# Tuning a nanobody against the helical face of TnpV

A binder for a patch that is both greasy and charged has to solve two chemical problems at once: covering nonpolar side chains closely, and giving nearby charges partners to replace the water they lose. The transposon-encoded protein TnpV from Lachnospiraceae offers such a patch, and the binder here is a 118-residue nanobody. The structures and binding effects that follow may be plausible, but they are predictions, not measurements.

The target, possibly one domain of the protein, is: MEKHIYDDKNGLHYTLAEDSMYYPDLALPQEEDVWVGKYGLLCEAYLREHRNSLYMSLYLSGKLNKHLLEINEQAQTQIDKMVAHWAKLNGCDEKFKATNQTAWVARMNNYKMMAEELIMKKNIYI

The starting nanobody is: QVQLQESGGGLVQAGGSLRLSCAASGSISSILLMGWYRQAPGKEREFVAAITEGGYTMYADSVKGRFTISRDNAKNTVYLQMNSLKPEDTAVYYCAVLLLTGDDSDYWGQGTQVTVSS

Predicted complex (target, then binder):
Amino acid sequence: MEKHIYDDKNGLHYTLAEDSMYYPDLALPQEEDVWVGKYGLLCEAYLREHRNSLYMSLYLSGKLNKHLLEINEQAQTQIDKMVAHWAKLNGCDEKFKATNQTAWVARMNNYKMMAEELIMKKNIYI
Amino acid sequence: QVQLQESGGGLVQAGGSLRLSCAASGSISSILLMGWYRQAPGKEREFVAAITEGGYTMYADSVKGRFTISRDNAKNTVYLQMNSLKPEDTAVYYCAVLLLTGDDSDYWGQGTQVTVSS
């Protein structure tokens, strides 16, 4: 069986997959080099593993990268807001940083890890 | 609907210890964040400690090193071990949770009184 075929009725190229079925070679060239961000990549991995029907729908309609970028921007914004809120609530400001830099870094990293866990579970791993 | 049941409050002398518990029950999917707040008479409610499902913790500076928060995810229960108690720790302590599903509002318990005598 040929690895690659062309269907002149619809103008698409097809590639033989490991399941012995042909799938269309759908190119998304304007989005191939787009970095979707940390949370975009985590969302993509989650969709492939746990929401494959949605993943394929977004992929085949050419909307996947836009969706992942939107997820990444929303997650980053919410995480930044939560970290800033907790830092203010607990006096983790420039005054504290000036005399306790190592502790300040440890606290800010901890707030970020907490915010990431909450936002990933609430808005991405759904 | 979630119900929060606090216990473990009471009267203790300065330097003593108490352990608070808060069990969540009802229609619960997953509890993202569990925490403790307190309110002394005439003061605003203030943050004490919080813990995520994955075990990350956060403490107010006034209790850091003296209080320890922990949780049992299988029992949907959060604990606050309070050591080296001071009269300034006297307050009503409230349990709060943030659920995976639902709106972004926290759910609150009724509160348990902690009184630290000098």
């Amino acid at each position: 069986m040929e690895k690659h075929i062309y269907d002149d009725k619809n103008g698409l190229h097809y590639t033989l997959a490991e399941d012995s079925m042909y799938y269309p070679d759908l190119a998304l060239p304007q989005e191939e080099d787009v970095w979707v961000g940390k949370y975009g990549l985590l969302c993509e991995a989650y969709l492939r593993e746990h929401r494959n029907s949605l993943y394929m729908s977004l992929y085949l309609s050419g909307k996947l990268n836009k969706h992942l970028l939107e997820i990444n921007e929303q997650a980053q914004t919410q995480i930044d807001k939560m970290v800033a809120h907790w830092a203010k609530l607990n006096g983790c400001d420039e005054k504290f940083k000036a005399t306790n830099q190592t502790a300040w870094v440890a606290r800010m990293n901890n707030y970020k890890m907490m915010a990431e866990e909450l936002i990933m579970k609430k808005n991405i791993y759904i | 609907q979630v119900q929060l049941q606090e216990s473990g409050g009471g009267l203790v002398q300065a330097g003593g210890s108490l352990r608070l518990s808060c069990a969540a029950s009802g229609s619960i999917s997953s509890i993202l964040l569990m925490g403790w707040y307190r309110q002394a008479p005439g003061k605003e409610r203030e943050f004490v400690a919080a813990i995520t499902e994955g075990g990350y913790t956060m403490y107010a500076d006034s209790v850091k090193g003296r209080f320890t928060i922990s949780r049992d995810n299988a029992k949907n229960t959060v604990y606050l071990q309070m050591n080296s108690l001071k009269p300034e720790d006297t307050a009503v302590y409230y349990c709060a949770v943030l659920l995976l599903t639902g709106d972004d509002s926290d759910y609150w318990g009724q509160g348990t009184q902690v009184t630290v005598s000098s």

Numbering runs sequentially along each chain, without an antibody scheme. In the starting model, the nanobody's CDR2 loop lies across the target's W86, Y111, M113 and M114 and hydrogen-bonds to its N110 and E117. CDR1 and CDR3 meet the target around L118, K121 and K122. All mutations are in the nanobody, and each candidate is compared with its parent, the best design so far.

1. What does L32→F do in CDR1? Predicted affinity is far lower. The leucine rests against the target's K121 and K122, whose long hydrocarbon stems can serve as a nonpolar surface. With phenylalanine there is no reliable binding pose. The bulkier ring may disturb the fit, though the model cannot show how.

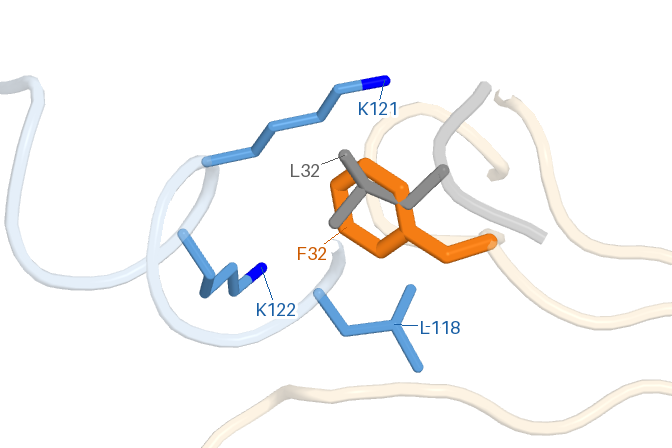
L32→F beside the target's L118, K121 and K122, with the old side chain gray, the new one orange and target residues blue. The close-ups each come from a single predicted structure, whose polar contacts are dashed; the text follows the consensus of the predictions, so the two can differ.

2. How do Y56→W and Y59→N in CDR2 fare with L99→M in CDR3? The candidate ranks far lower. In the parent, Y56 covers the target's M113 and M114, while Y59 only brushes N90 and L99 brushes K122. Enlarging a well-packed ring is a plausible cause, but the candidate's pose is uncertain and the three mutations cannot be separated.

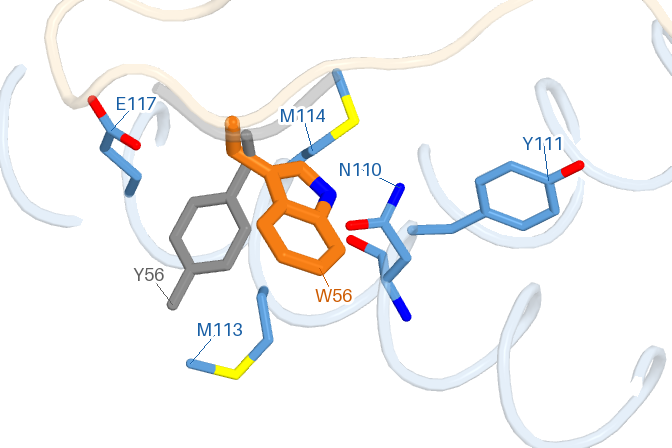
Y56→W laid onto the parent's pose, near the target's M113, M114 and E117.

3. What about G54→S, M58→I and L99→T? The trio is predicted to be very damaging. S54 keeps the glycine's backbone hydrogen bond to the target's E117 and adds another. In CDR2, I58 still meets the target's W86, Y111 and M114, as methionine does, and also reaches N90. T99 gives up only a faint touch on K122. These contacts do not explain the drop.

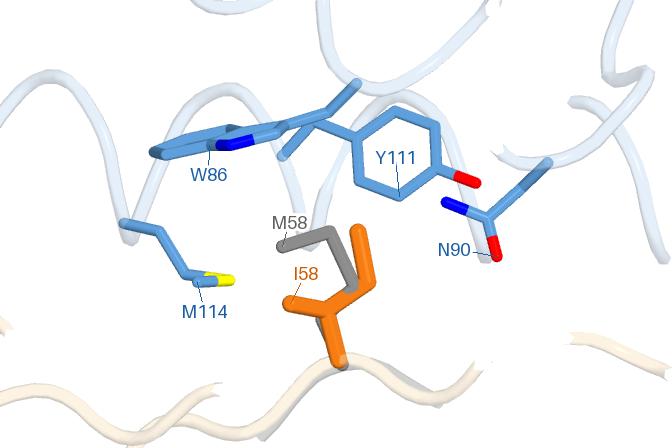
M58→I among the target's W86, N90, Y111 and M114.

4. What comes of L98→N in CDR3? This is a better predicted binder, and it becomes the parent. L98 only grazes the target's L118, and the asparagine makes no lasting contact at all. The nanobody's L32, however, now leans on L118. The benefit may therefore be indirect, coming from how the loops settle.

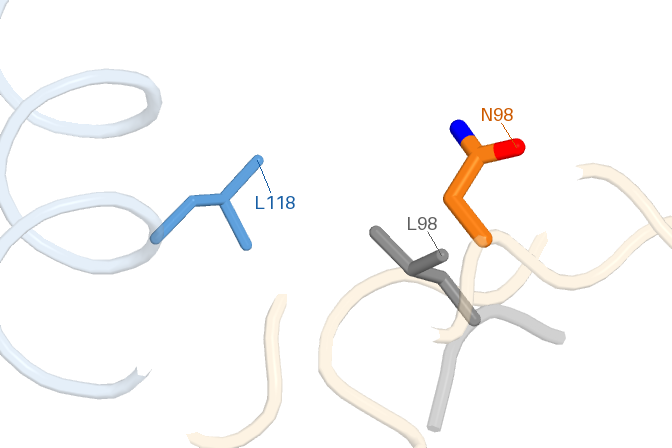
L98→N near the target's L118.

5. How does CDR2 take E53→D, Y56→I and T57→K? The candidate is predicted to bind much worse. The shorter D53 keeps the salt bridge to the target's K121 and stays near the like charge of E117, but loses the backbone hydrogen bond to E117. I56 retains M113 and M114 and adds E117, and K57 preserves the backbone bond to N110. The lost bond may matter, though any of the three mutations could be responsible.

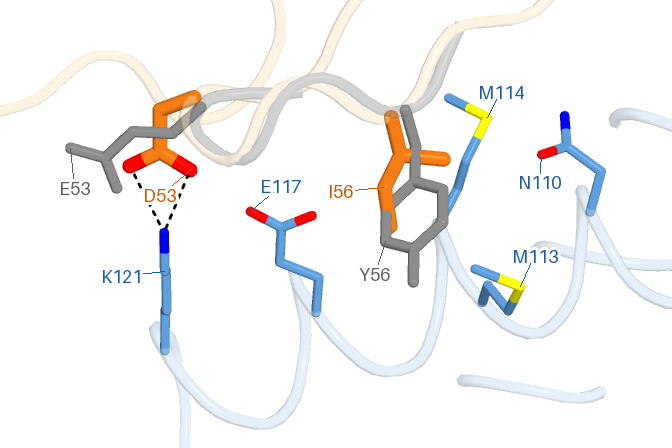
Y56→I and E53→D with the target's M113, M114, E117 and K121.

6. What happens with E53→S, M58→I and N98→S? Predicted affinity is much lower. Serine 53 removes an acid from beside the target's E117 and hydrogen-bonds to E117 and K121, but it forfeits the salt bridge and the backbone bond. I58 keeps methionine's partners, Y56 picks up E117, and position 98 stays off the target. The cost could come from the lost charge pair, the reshaped side chain at 58, or both.

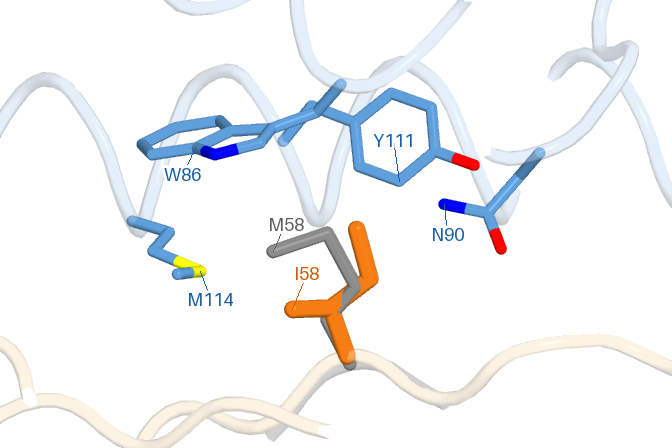
M58→I against the target's W86, Y111 and M114.

7. What does M58→V do alone? It ranks far lower. Valine still touches the target's W86, Y111 and M114, while the nanobody's L32 slips off L118. Methionine is long and flexible, and its sulfur sits well against aromatic rings. A short, branched side chain probably reaches the same neighbors without filling the space between them.

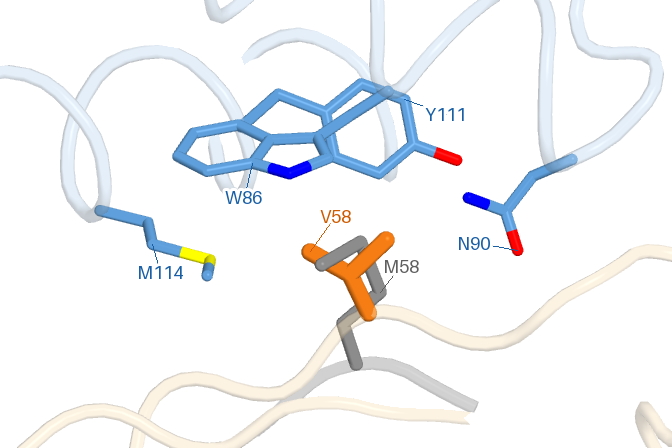
M58→V facing the target's W86, Y111 and M114.

8. And M58→A? This is a much poorer predicted binder. Alanine reaches only the target's M114, giving up W86 and Y111. The nanobody's L33 gains contact with W86, evidently without making up the difference. This suggests that position 58 needs enough length to cover the aromatic pair.

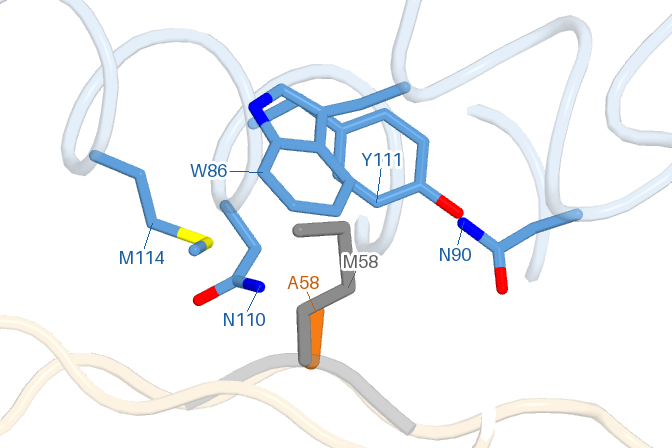
M58→A with the target's W86, Y111 and M114.

9. What is the effect of L32→K? It is predicted to be highly damaging. The parent's leucine nestles against the target's L118, K121 and K122, whereas lysine just skims L118 and K121. Lost packing and a positive charge beside two target lysines are likely reasons. The nanobody's E53 no longer sits close to the like charge of E117, but that relief does not compensate.

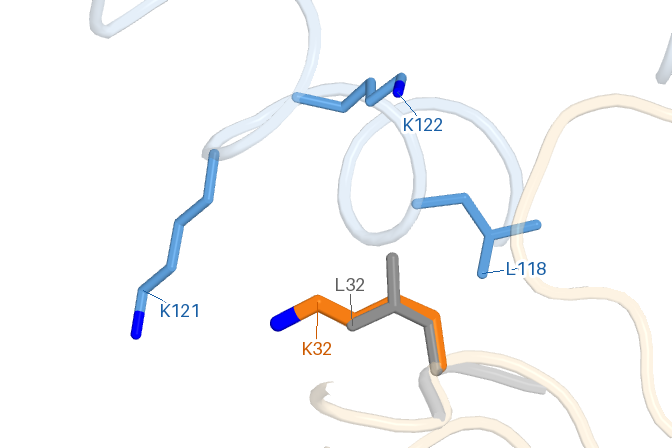
L32→K beside the target's L118, K121 and K122.

10. How does Y56→L combine with T101→I and G102→D in CDR3? Predicted affinity is higher, and all three carry forward into the new parent. Leucine takes over the tyrosine's contacts with the target's M113 and M114, a natural nonpolar match. I101 keeps the threonine's light touch on Q78 and M82 but loses K122. D102 grazes Q78 and K122, where glycine had no steady contact. An acid near a lysine could help, but this candidate alone cannot assign credit.

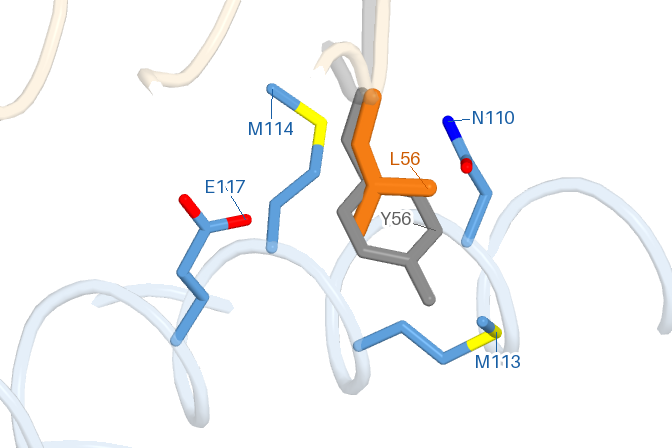
Y56→L over the target's M113 and M114.

11. What follows from G54→Y, M58→K and L100→M? The candidate is predicted to bind far worse, and it finds no dependable pose. In the parent, G54 bonds to the target's E117 through its backbone, M58 sits against W86, Y111 and M114, and L100 lightly touches M82 and L118. A ring replacing glycine could distort CDR2, and lysine would bring charge into a largely nonpolar spot, but neither is tested alone.

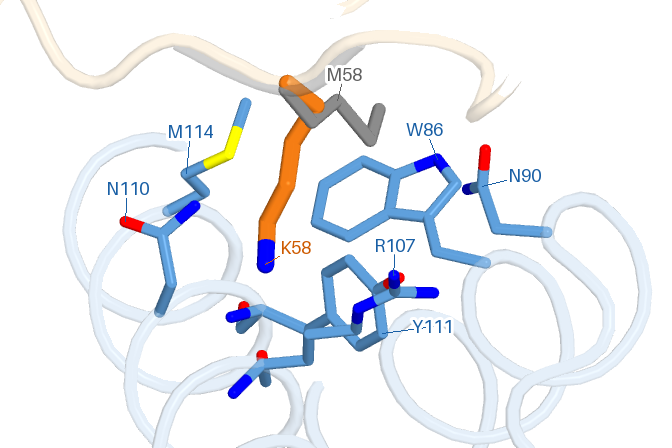
M58→K laid onto the parent's pose, near the target's W86, Y111 and M114.

12. How do G54→V, M58→W and Y59→R fare? They rank far lower, with no trustworthy pose to inspect. Valine restricts the backbone that bonds to the target's E117, and tryptophan may crowd W86 and Y111. Arginine replaces a tyrosine that only brushes N90. The individual effects remain unresolved.

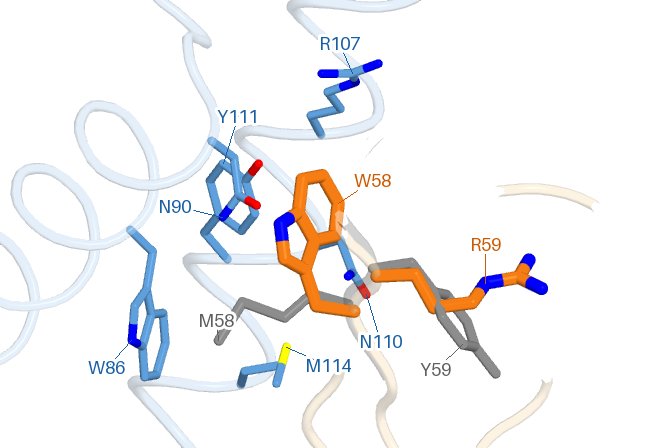
M58→W and Y59→R laid onto the parent's pose, near the target's W86, N90, R107 and Y111.

13. What about three aromatics, L32→F, E53→W and I101→Y? The combination is predicted to be damaging. F32 keeps the target's K121 and K122 and adds L118, so phenylalanine can be accommodated in this setting. Y101 turns a faint contact into packing on K81 and M82, and the nanobody's L33 reaches W86. W53 keeps the backbone bond to E117 but only lies against K121. The lost salt bridge may outweigh the added packing.

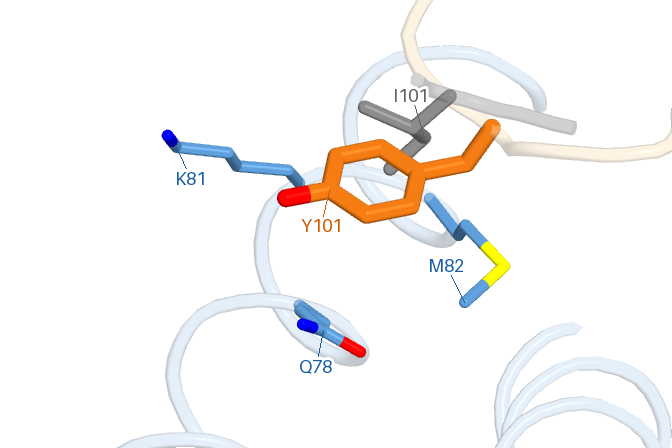
I101→Y beside the target's Q78, K81 and M82.

14. What do T52→I, G54→N and L56→I do to CDR2? The result is a far poorer predicted binder whose pose is uncertain. The parent's T52 packs against the target's M114 and E117 and hydrogen-bonds to E117, which isoleucine's side chain cannot do. The other mutations alter G54, also bonded to E117, and the leucine covering M113 and M114. Disturbing the bonds around E117 is a plausible but unproven cause.

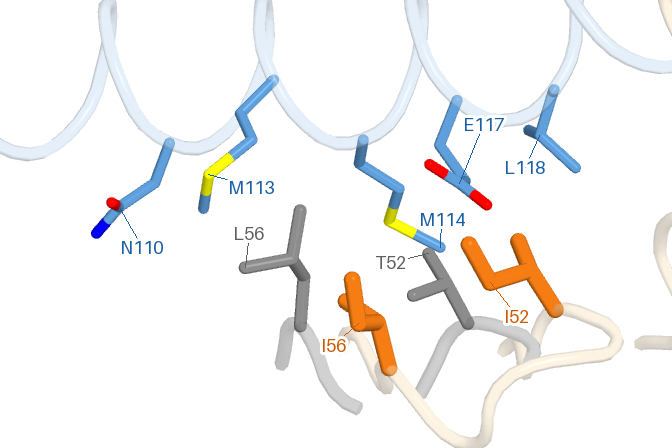
T52→I and L56→I near the target's M113, M114, E117 and L118.

15. What does the reversal L56→Y do? Predicted affinity is lower. Both side chains cover the target's M113 and M114, so the contacts do not explain the difference, though leucine may fit the methionines more comfortably. Because only this position changes, the comparison shows that leucine itself contributes to the parent's predicted advantage.

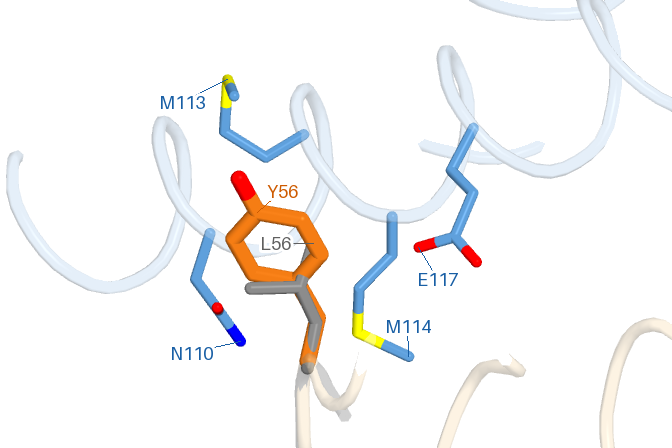
L56→Y over the target's M113 and M114.

16. How does M58→I fare by itself? It ranks lower. Isoleucine meets the target's W86, Y111 and M114 just as methionine does, and is similarly sized and nonpolar. The difference is probably shape, since a side chain that branches near the backbone has less freedom to mold itself to the rings.

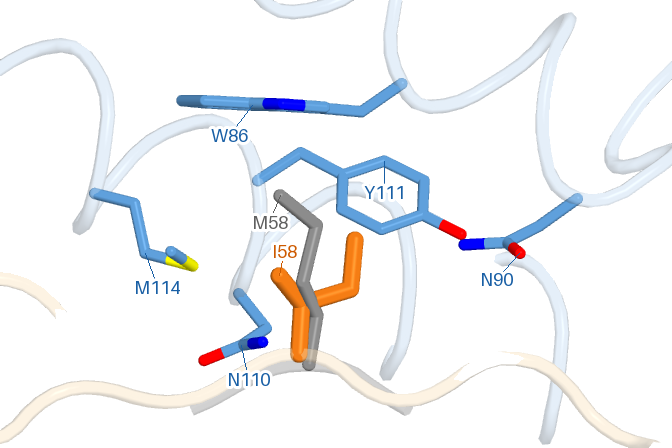
M58→I among the target's W86, Y111 and M114.

17. What happens with L33→F in CDR1, plus I101→L and D102→E? The candidate is predicted to bind much worse. F33 extends the leucine's contact with the target's L118 to W86 and M114. L101 settles onto M82 and L118, and E102 trades light contacts with Q78 and K122 for a salt bridge to K81. The contacts look richer and leave the loss unexplained.

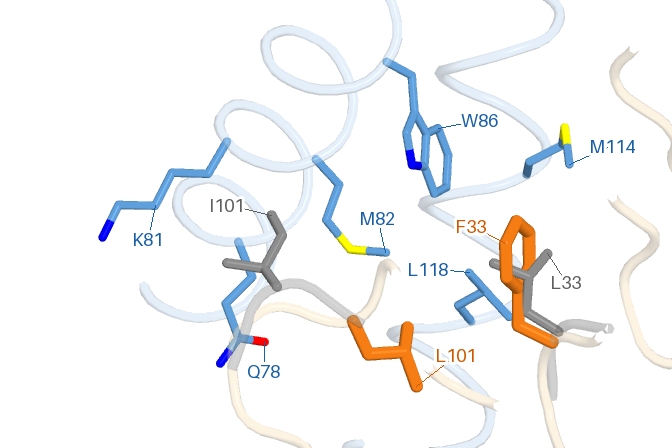
I101→L and L33→F with the target's M82, W86, M114 and L118.

18. What comes of L32→N, E53→R and D102→N? Predicted affinity is lower. N32 sits against the target's L118 instead of K121 and K122. R53 loses the salt bridge and backbone bond, only grazing E117 and K121, and N102 loses the aspartate's faint contacts. Removing two acids and adding a base probably suits this lysine-rich edge poorly, though the effects cannot be separated.

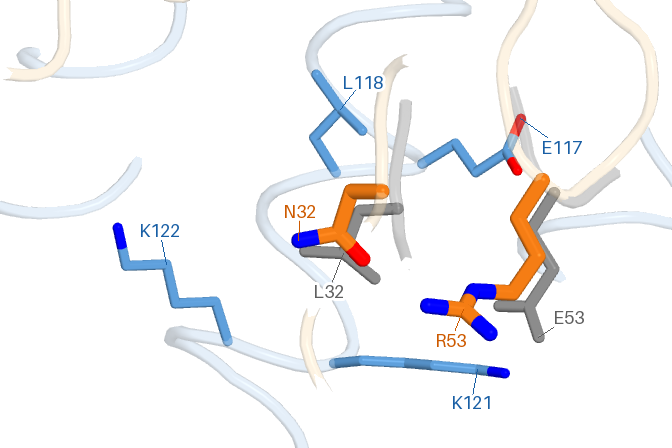
L32→N and E53→R near the target's E117, L118, K121 and K122.

The best design is candidate 10, carrying Y56→L, L98→N, T101→I and G102→D. It ranks far higher than the start and has a confidently modelled interface.

Its sequence is: QVQLQESGGGLVQAGGSLRLSCAASGSISSILLMGWYRQAPGKEREFVAAITEGGLTMYADSVKGRFTISRDNAKNTVYLQMNSLKPEDTAVYYCAVNLLIDDDSDYWGQGTQVTVSS

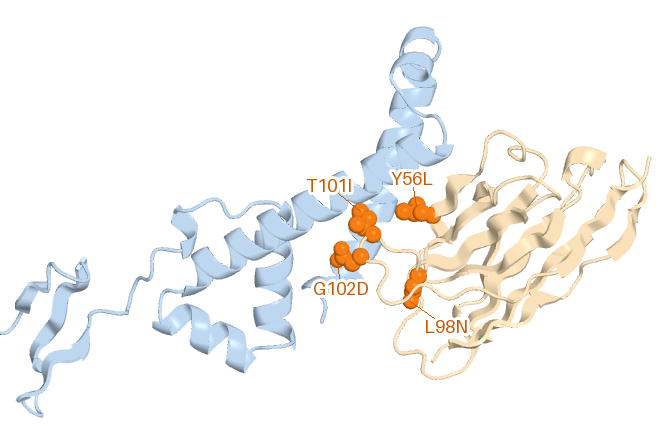
The final complex, with the target pale blue, the nanobody pale orange and the side chains that differ from the start as orange spheres.

## What TnpV wants from a binder

The predictions favor a CDR2 with well-shaped nonpolar side chains. Position 58 does best with long, flexible methionine against the target's W86, Y111 and M114, and position 56 prefers leucine to tyrosine over M113 and M114. In CDR1, leucine is favored at 32, against the stems of K121 and K122, and the nanobody's L33 covers L118.

Polar contacts frame this core. The nanobody's T52 and the backbones of E53 and G54 bond to the target's E117, E53 pairs with K121, and the T57 backbone bonds to N110. Every candidate altering 52, 53 or 54 ranks lower, though always with other mutations present. In the framework, F47 covers the target's L89 and N90 and D61 pairs with R107, but neither is tested. CDR3 contacts are light: asparagine is favored over leucine at 98, while the separate value of I101 and D102 is unknown.

The predictions argue against shortening or branching position 58, against lysine or an aromatic ring at 32, and, less firmly, against giving up the acid at 53. Extra contacts alone are a poor guide, since several candidates gain them and still rank lower.